# Tuning a Minibinder for a TetR/AcrR Family Regulator

The target is a TetR/AcrR family transcriptional regulator from Salinicoccus.

Target sequence: MTKDKILASTLKHLSIYGYEGTTMKNIAKDCDIKAASIYYFFKNKDELVNDVLLKVLSNHFKAMTDEYFKHEDASLEVRLEAMLAKIAAHHRENRSETSVYLRLMESTNDDFKMEVEQYLEQYNHWLYDKLYADIKAEYREVDDTSAGDLLETFLLIGNGIFWGSIIYSDARMEKEIAHAKKLMNLALRAMLKEA

Starting binder sequence: NNEEDSKKIKKLLKIARKIAFEDFKKKGDKGSEEMKEMFERDFDVVERLFDRVLKNGEDLRELLSLVENLLNHVLFMMSRYLS

Every structure and every change in binding described here is computed, not measured.

## Helix 2 and the start of helix 3

The first variant carries Leu49→Glu. In the starting binder, which is the initial working design, Leu49 sits on helix 2 and rests against the target's Ala187. The interface after this swap is plausibly less stable, and the variant cannot be placed on the target with confidence. A likely reason is that glutamate is costly to strip of water, and an alanine methyl group offers its charge nothing in return. Leu49 stays.

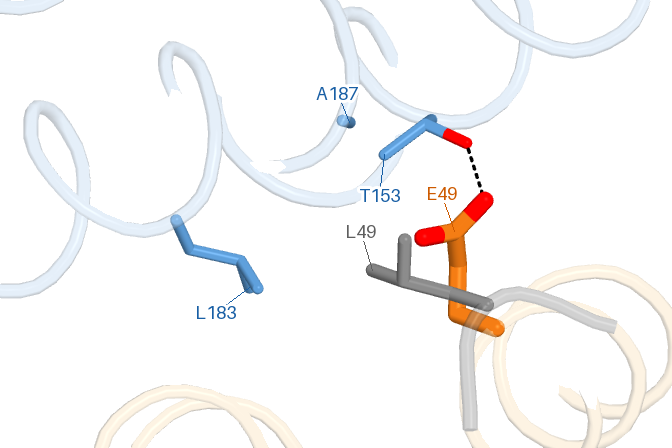
Leu49→Glu beside the target's Thr153, Leu183 and Ala187, with the old side chain in gray, the new one in orange and target residues in blue. In every panel, a dashed line is a polar contact in that particular model; a bond that most other predictions lack is treated as absent in the text.

The next variant pairs Leu49→His with Glu62→Lys. The binder's Glu62, on helix 3, lies against the target's His179, Lys182 and Leu183. The predicted binding outcome, compared with the working design, is a loss, again with no reliable bound structure. Histidine brings a polar ring to a nonpolar contact, while lysine may be repelled by Lys182. Either could be responsible, and neither is kept.

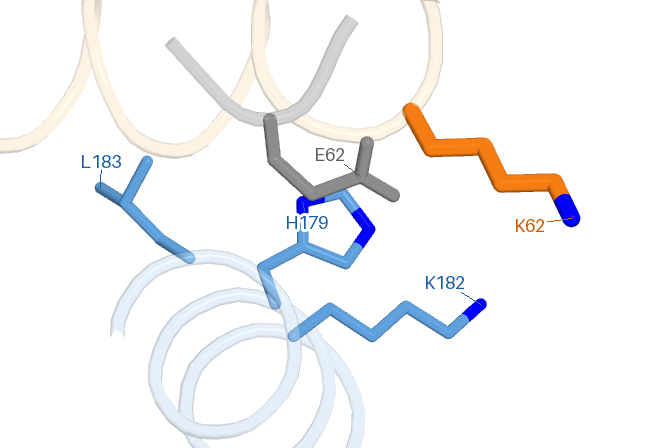
Glu62→Lys near the target's His179, Lys182 and Leu183, with the variant laid onto the earlier design's pose.

## Along helix 3

Tyr81→Phe removes a hydroxyl group near the end of the binder's helix 3, where the tyrosine makes no consistent contact with the target. Predicted binding improves greatly. The phenylalanine has no consistent contact either, but other binder residues adjust: Asn69 now packs against and hydrogen-bonds to the target's Tyr168, and Phe76 meets Ile167. Meanwhile Arg48 stops packing on the target's Asp149, and Leu66 on Leu156. The helix may be seated differently, although the contacts do not explain so large a gain. This variant becomes the working design.

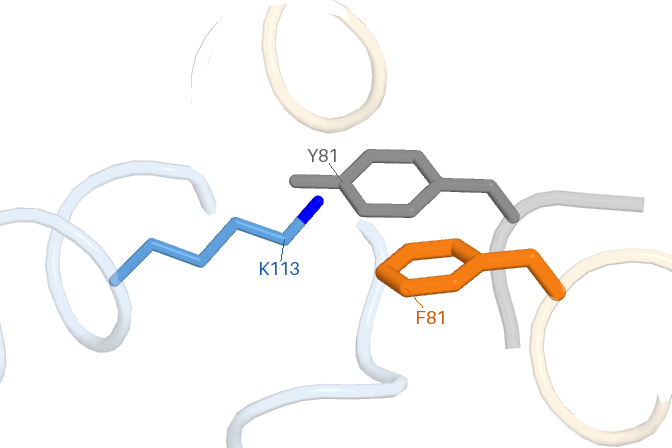
Tyr81→Phe, shown with the target's Lys113.

Arg61→Ser and Ser65→Lys come together on helix 3. Arg61 has no lasting contact with the target, and Ser65 only grazes its Glu176 and His179. The pair likely makes a tighter binder than the working design. Ser61 remains uninvolved, while Lys65 lies against His179. The binder's Phe81 also reaches the target's Met105, though Glu62 leaves Leu183. Lysine's longer reach and its positive charge near Glu176 may help, but the swaps are not tested separately. Both are carried forward.

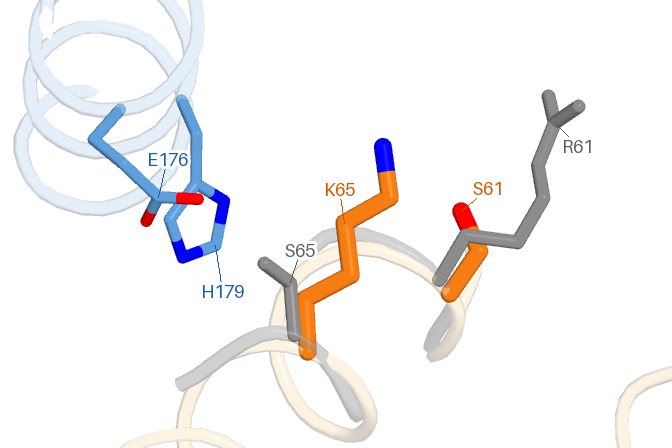
Ser65→Lys and Arg61→Ser, with the target's Glu176 and His179.

Leu63→Phe enlarges a helix 3 side chain that just brushes the target's Leu183. Binding is predicted to worsen. The ring gets no better hold on Leu183, and farther along the helix Arg80 loses its packing on the target's Leu102, as does Phe81 on Met105 and Glu106. The extra bulk may nudge the helix out of position. Leu63 is retained.

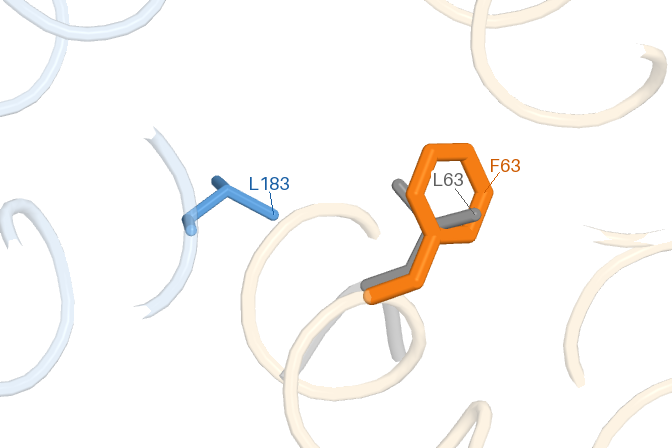
Leu63→Phe next to the target's Leu183.

The following variant combines Val46→Ile on helix 2 with Arg80→Tyr on helix 3. Val46 touches the target's Leu156, and Arg80 lies against Leu102 and Glu106, forming a salt bridge with the latter. After these swaps, the expected affinity is lower. Both new side chains keep the old packing partners, and Phe81 gains contact with the target's Trp163, but the salt bridge is gone. Its loss is a plausible cause, though crowding by isoleucine cannot be excluded. The working design is unchanged.

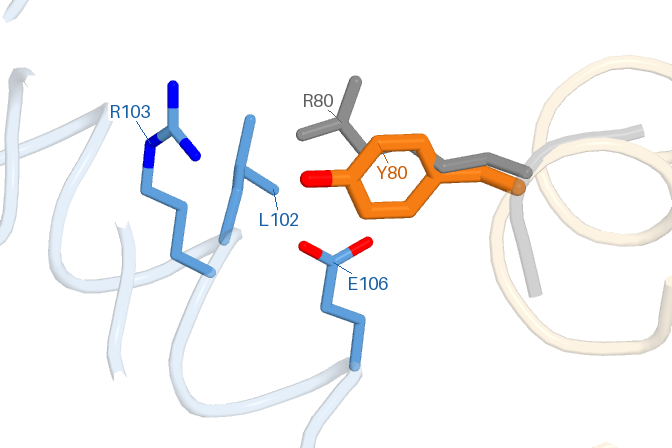
Arg80→Tyr among the target's Leu102, Arg103 and Glu106.

## Packing contacts and their polar neighbors

Val45→Asn and Glu62→Asn place an amide on each contacting helix. The binder's Val45 nestles against the target's Glu152, Thr153 and Leu156, while Glu62 hydrogen-bonds to His179 and packs on it and Lys182. The resulting interface is plausibly much less stable, and the modelled placement is uncertain. Asparagine is probably a poor match for the nonpolar Leu156, and at position 62 it may be too short to fill in for glutamate. Their shares of the loss are unknown, and both are dropped.

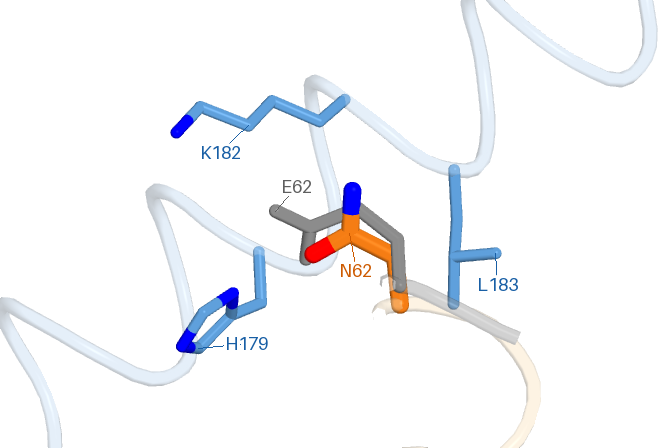
Glu62→Asn beside the target's His179, Lys182 and Leu183.

Asn72→Glu adds a negative charge on helix 3, where the asparagine hydrogen-bonds to Tyr168 in a target loop. Against the working design, the computed outcome is a gain. Glu72 keeps that hydrogen bond and adds a salt bridge to the target's Arg172, the likeliest source of the benefit. Elsewhere, the binder's Glu62 regains Leu183 and adds a backbone hydrogen bond with His179. The gain comes even though Asn69 lets go of Tyr168 and Lys65 now sits near the like-charged Arg172. Glu72 joins the working design.

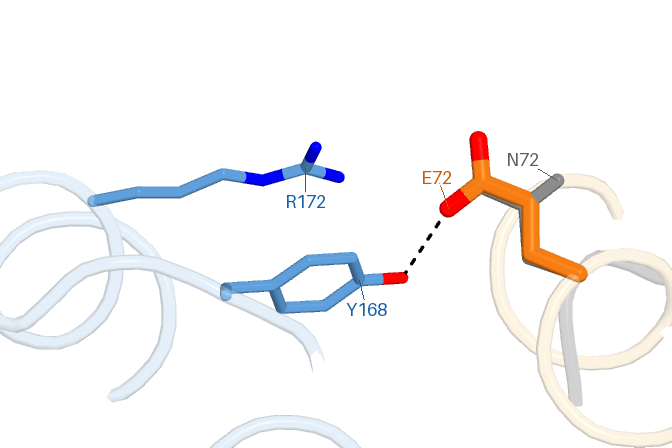
Asn72→Glu with the target's Tyr168 and Arg172.

Glu34→Lys reverses a charge on the binder's helix 2 that lies close to the target's Glu117, which is also negative. Predicted binding remains comparable. Lys34 does pack against Glu117 and form a salt bridge, so a better charge match does not guarantee a gain. The pair may be exposed to water, which would weaken both the old repulsion and the new attraction. Glu34 stays.

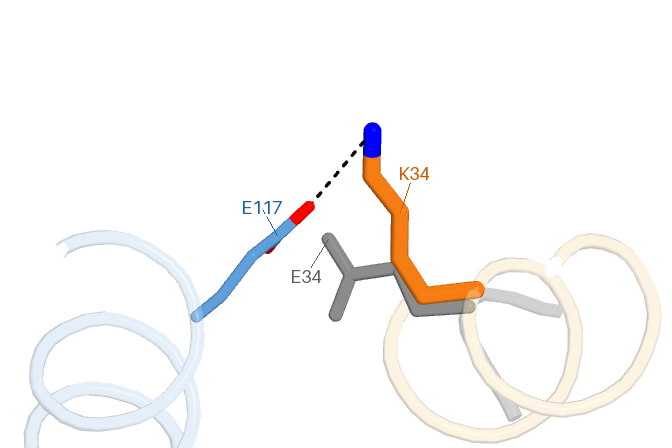
Glu34→Lys opposite the target's Glu117.

Arg41→Tyr is next combined with Glu62→Leu. Arg41, on helix 2, has no regular target partner. Glu62 packs against His179, Lys182 and Leu183, with hydrogen bonding to the histidine and a salt bridge to the lysine. The swaps likely make the binder neither tighter nor looser. Tyr41 hydrogen-bonds to the target's Glu152, and Leu62 keeps only the packing on Lys182 and Leu183. The binder's Met38, Leu49 and Arg52 newly touch Trp163, Thr153 and Ala190, respectively, while Phe81 leaves Met105. Gains and losses may cancel, and the variant is set aside.

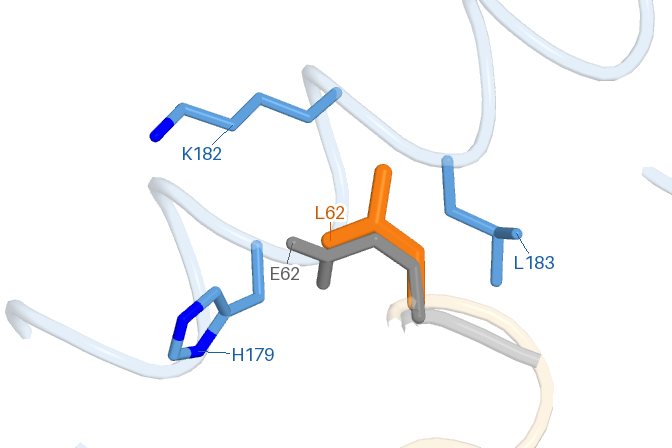
Glu62→Leu against the target's His179, Lys182 and Leu183.

Another variant joins Val53→Arg with Glu72→Ala. Val53, on helix 2, rests on the target's Leu186, and Glu72 bonds to Tyr168 and Arg172. Modelled binding worsens sharply, leaving no trustworthy picture of the complex. Arginine puts a long, charged group at a hydrophobic contact, and alanine can supply neither a side-chain hydrogen bond nor a salt bridge. Both may contribute, and the working design keeps Val53 and Glu72.

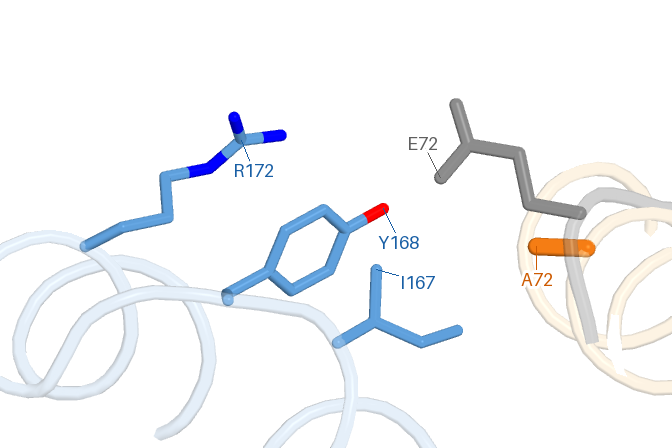
Glu72→Ala near the target's Ile167, Tyr168 and Arg172.

## The target's acidic residues

Arg48→His alters a residue on the binder's helix 2 that forms salt bridges with the target's Asp149 and Glu152. The predicted affinity is about the same. His48 packs against Asp149 and hydrogen-bonds to it, and the binder's Met38 picks up Trp163. These contacts may compensate, or the salt bridges may have been worth little. Arg48 remains.

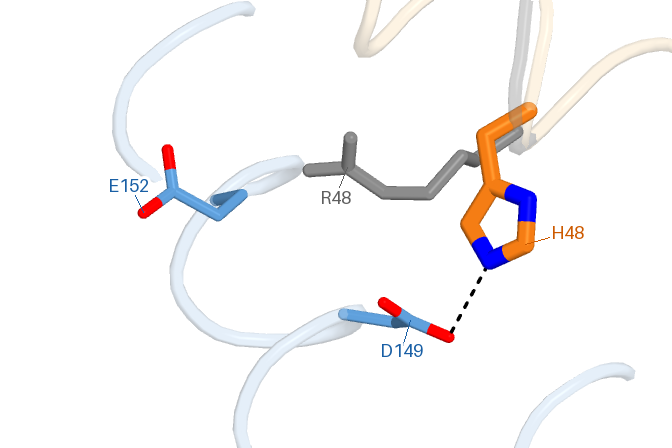
Arg48→His beside the target's Asp149 and Glu152.

Arg80→Lys keeps the positive charge at the helix 3 position that packs on the target's Leu102 and Glu106 and pairs with the glutamate. The interface is plausibly as stable as before. Lysine gives up the packing but preserves the salt bridge. The earlier tyrosine did the reverse, which suggests that charge matters more here, although that variant also changed position 46. The swap is not adopted.

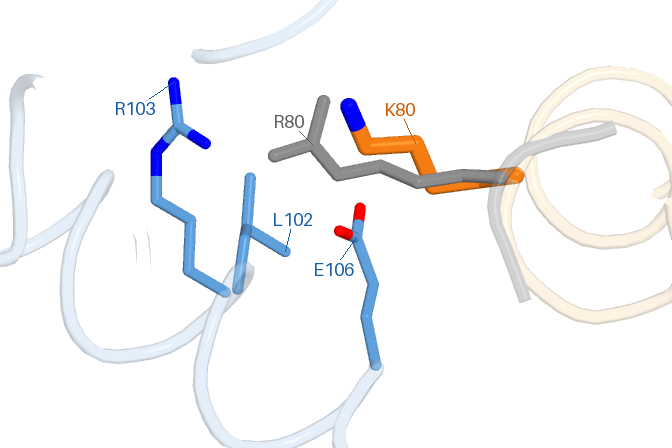
Arg80→Lys with the target's Leu102, Arg103 and Glu106.

## Around the target's Leu186 and Ala187

Leu49→Tyr arrives with Asn69→Ala. The binder's Leu49 still rests on Ala187, and Asn69, on helix 3, hydrogen-bonds to the target's Arg172 and Glu176. The predicted outcome relative to the working design is a large loss, with no dependable binding arrangement. Tyrosine may be too bulky and polar for the space, and alanine cannot replace the amide's hydrogen bonds. The loss cannot be assigned to either alone, and both are discarded.

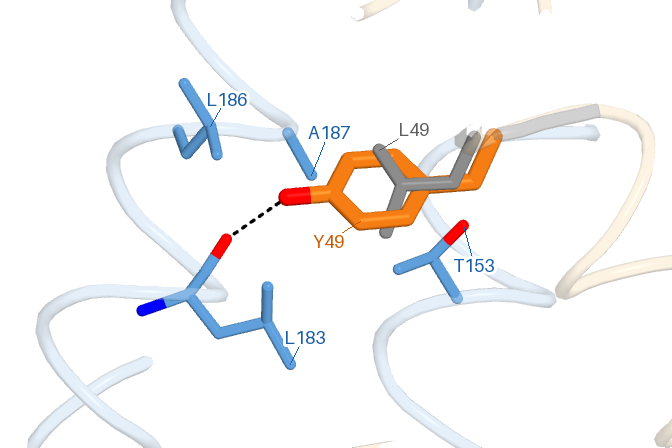
Leu49→Tyr among the target's Thr153, Leu183, Leu186 and Ala187.

Val53→Leu is then paired with Glu62→Leu. Val53 contacts the target's Leu186, while Glu62 has its packing and polar bonds around His179, Lys182 and Leu183. Computed binding improves. Leu53 stays on Leu186, and Leu62 packs against His179, Lys182 and Leu183 without the polar bonds. The binder's Arg52 gains contact with Ala190 and Leu66 with Leu156. Its Asn56 trades packing on Lys193 for a hydrogen bond to Glu194, and Glu58 loses a salt bridge to Arg189.

A fuller hydrophobic fit is a reasonable explanation. Leu62 brought no net gain alongside Tyr41, which hints that Leu53 matters, but neither leucine is tested alone. Both enter the working design.

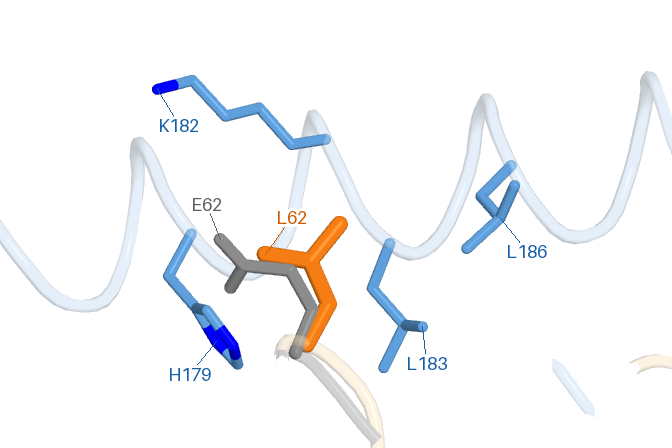
Glu62→Leu with the target's His179, Lys182, Leu183 and Leu186.

## The Trp163 region and helix 1

Met77→Lys changes a residue on the binder's helix 3 that leans on the target's Trp163. Binding is expected to hold. Lys77 also packs on the tryptophan, as Phe76 and Phe81 now do, and Glu34 is no longer close to the target's Glu117. Lysine's hydrocarbon stem can probably stand in for methionine against the ring. Met77 is kept.

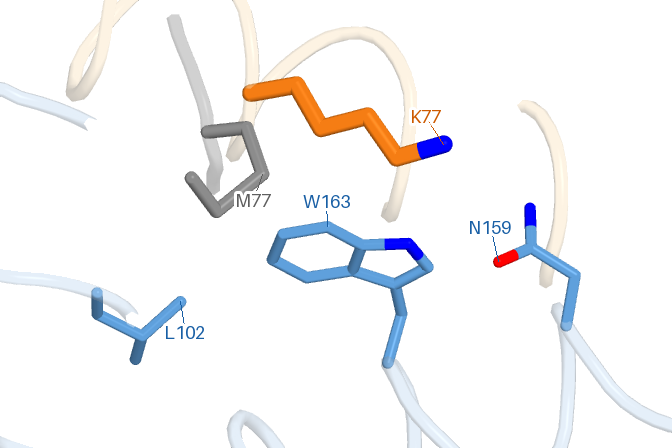
Met77→Lys near the target's Leu102, Asn159 and Trp163.

Lys8→Glu reverses a charge on the binder's helix 1, at a position with no sustained target contact. The predicted affinity is essentially unchanged. Glu8 finds no partner either, probably because it is too far from the interface to matter. Lys8 stays.

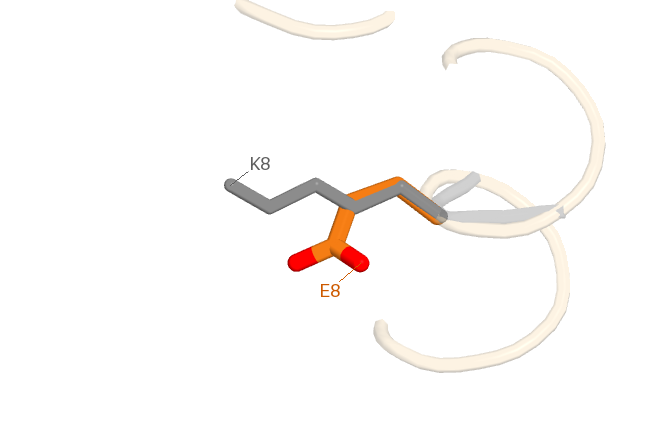
Lys8→Glu, with no target residue close enough to be drawn.

Arg41→Tyr returns, now with Phe76→Tyr. The binder's Arg41 still lacks a stable partner, while Phe76 covers the target's Ile166 and Ile167. The interface is plausibly about as stable as that of the working design. Tyr41 packs against and hydrogen-bonds to Glu152, Tyr76 stays on the same isoleucines, and Met38 meets Trp163. The ring at 76 seems to do the same job with or without a hydroxyl, and the new contacts yield no evident gain. Neither swap is kept.

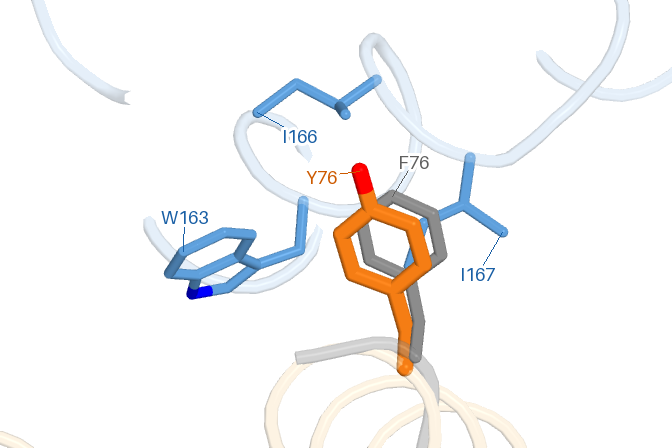
Phe76→Tyr with the target's Trp163, Ile166 and Ile167.

## What the target wants from a binder

The best design carries Val53→Leu, Arg61→Ser, Glu62→Leu, Ser65→Lys, Asn72→Glu and Tyr81→Phe. It is predicted to bind far better than the starting design, with a confidently modelled interface.

Final binder sequence: NNEEDSKKIKKLLKIARKIAFEDFKKKGDKGSEEMKEMFERDFDVVERLFDRLLKNGEDLSLLLKLVENLLEHVLFMMSRFLS

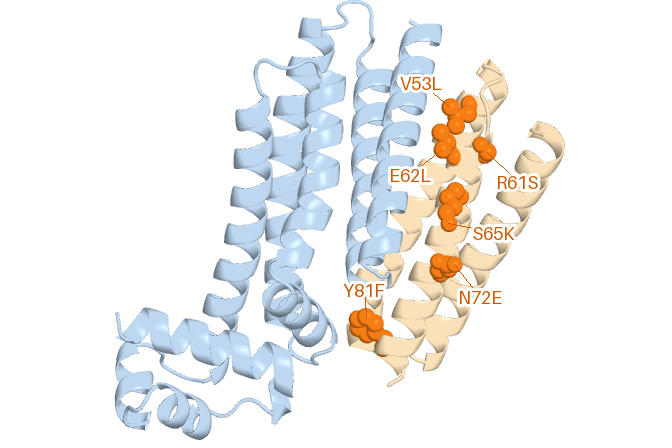
The final complex, with the target in pale blue, the binder in pale orange and the side chains that differ from the start as orange spheres.

The predictions favor medium-sized aliphatic side chains across binder helices 2 and 3. Val45, Val46 and Leu66 meet the target's Leu156, Leu49 meets Thr153 and Ala187, and Leu53 covers Leu186. Leu62 lies against His179, Lys182 and Leu183, where glutamate also serves. Farther along, the binder's Met35, Phe39, His73 and Met77 gather around Trp163, and an aromatic ring at 76 covers Ile166 and Ile167. Phenylalanine is strongly favored over tyrosine at 81, which ends up against Met105 and Glu106.

Among polar contacts, the predictions favor glutamate at binder position 72, facing the target's Tyr168 and Arg172, and arginine or lysine at 80, facing Glu106. The binder's Asn69 hydrogen-bonds to Arg172 and Glu176, and Lys65 pairs with Glu176, though neither one's contribution is isolated. The swaps tried at 8, 34, 48 and 77 make little predicted difference.

The predictions argue against glutamate at binder position 49 and phenylalanine at 63. With less certainty, since the swaps came in pairs, they also disfavor histidine or tyrosine at 49, polar or charged groups at 45 and 53, lysine or asparagine at 62, and alanine at 69 or 72.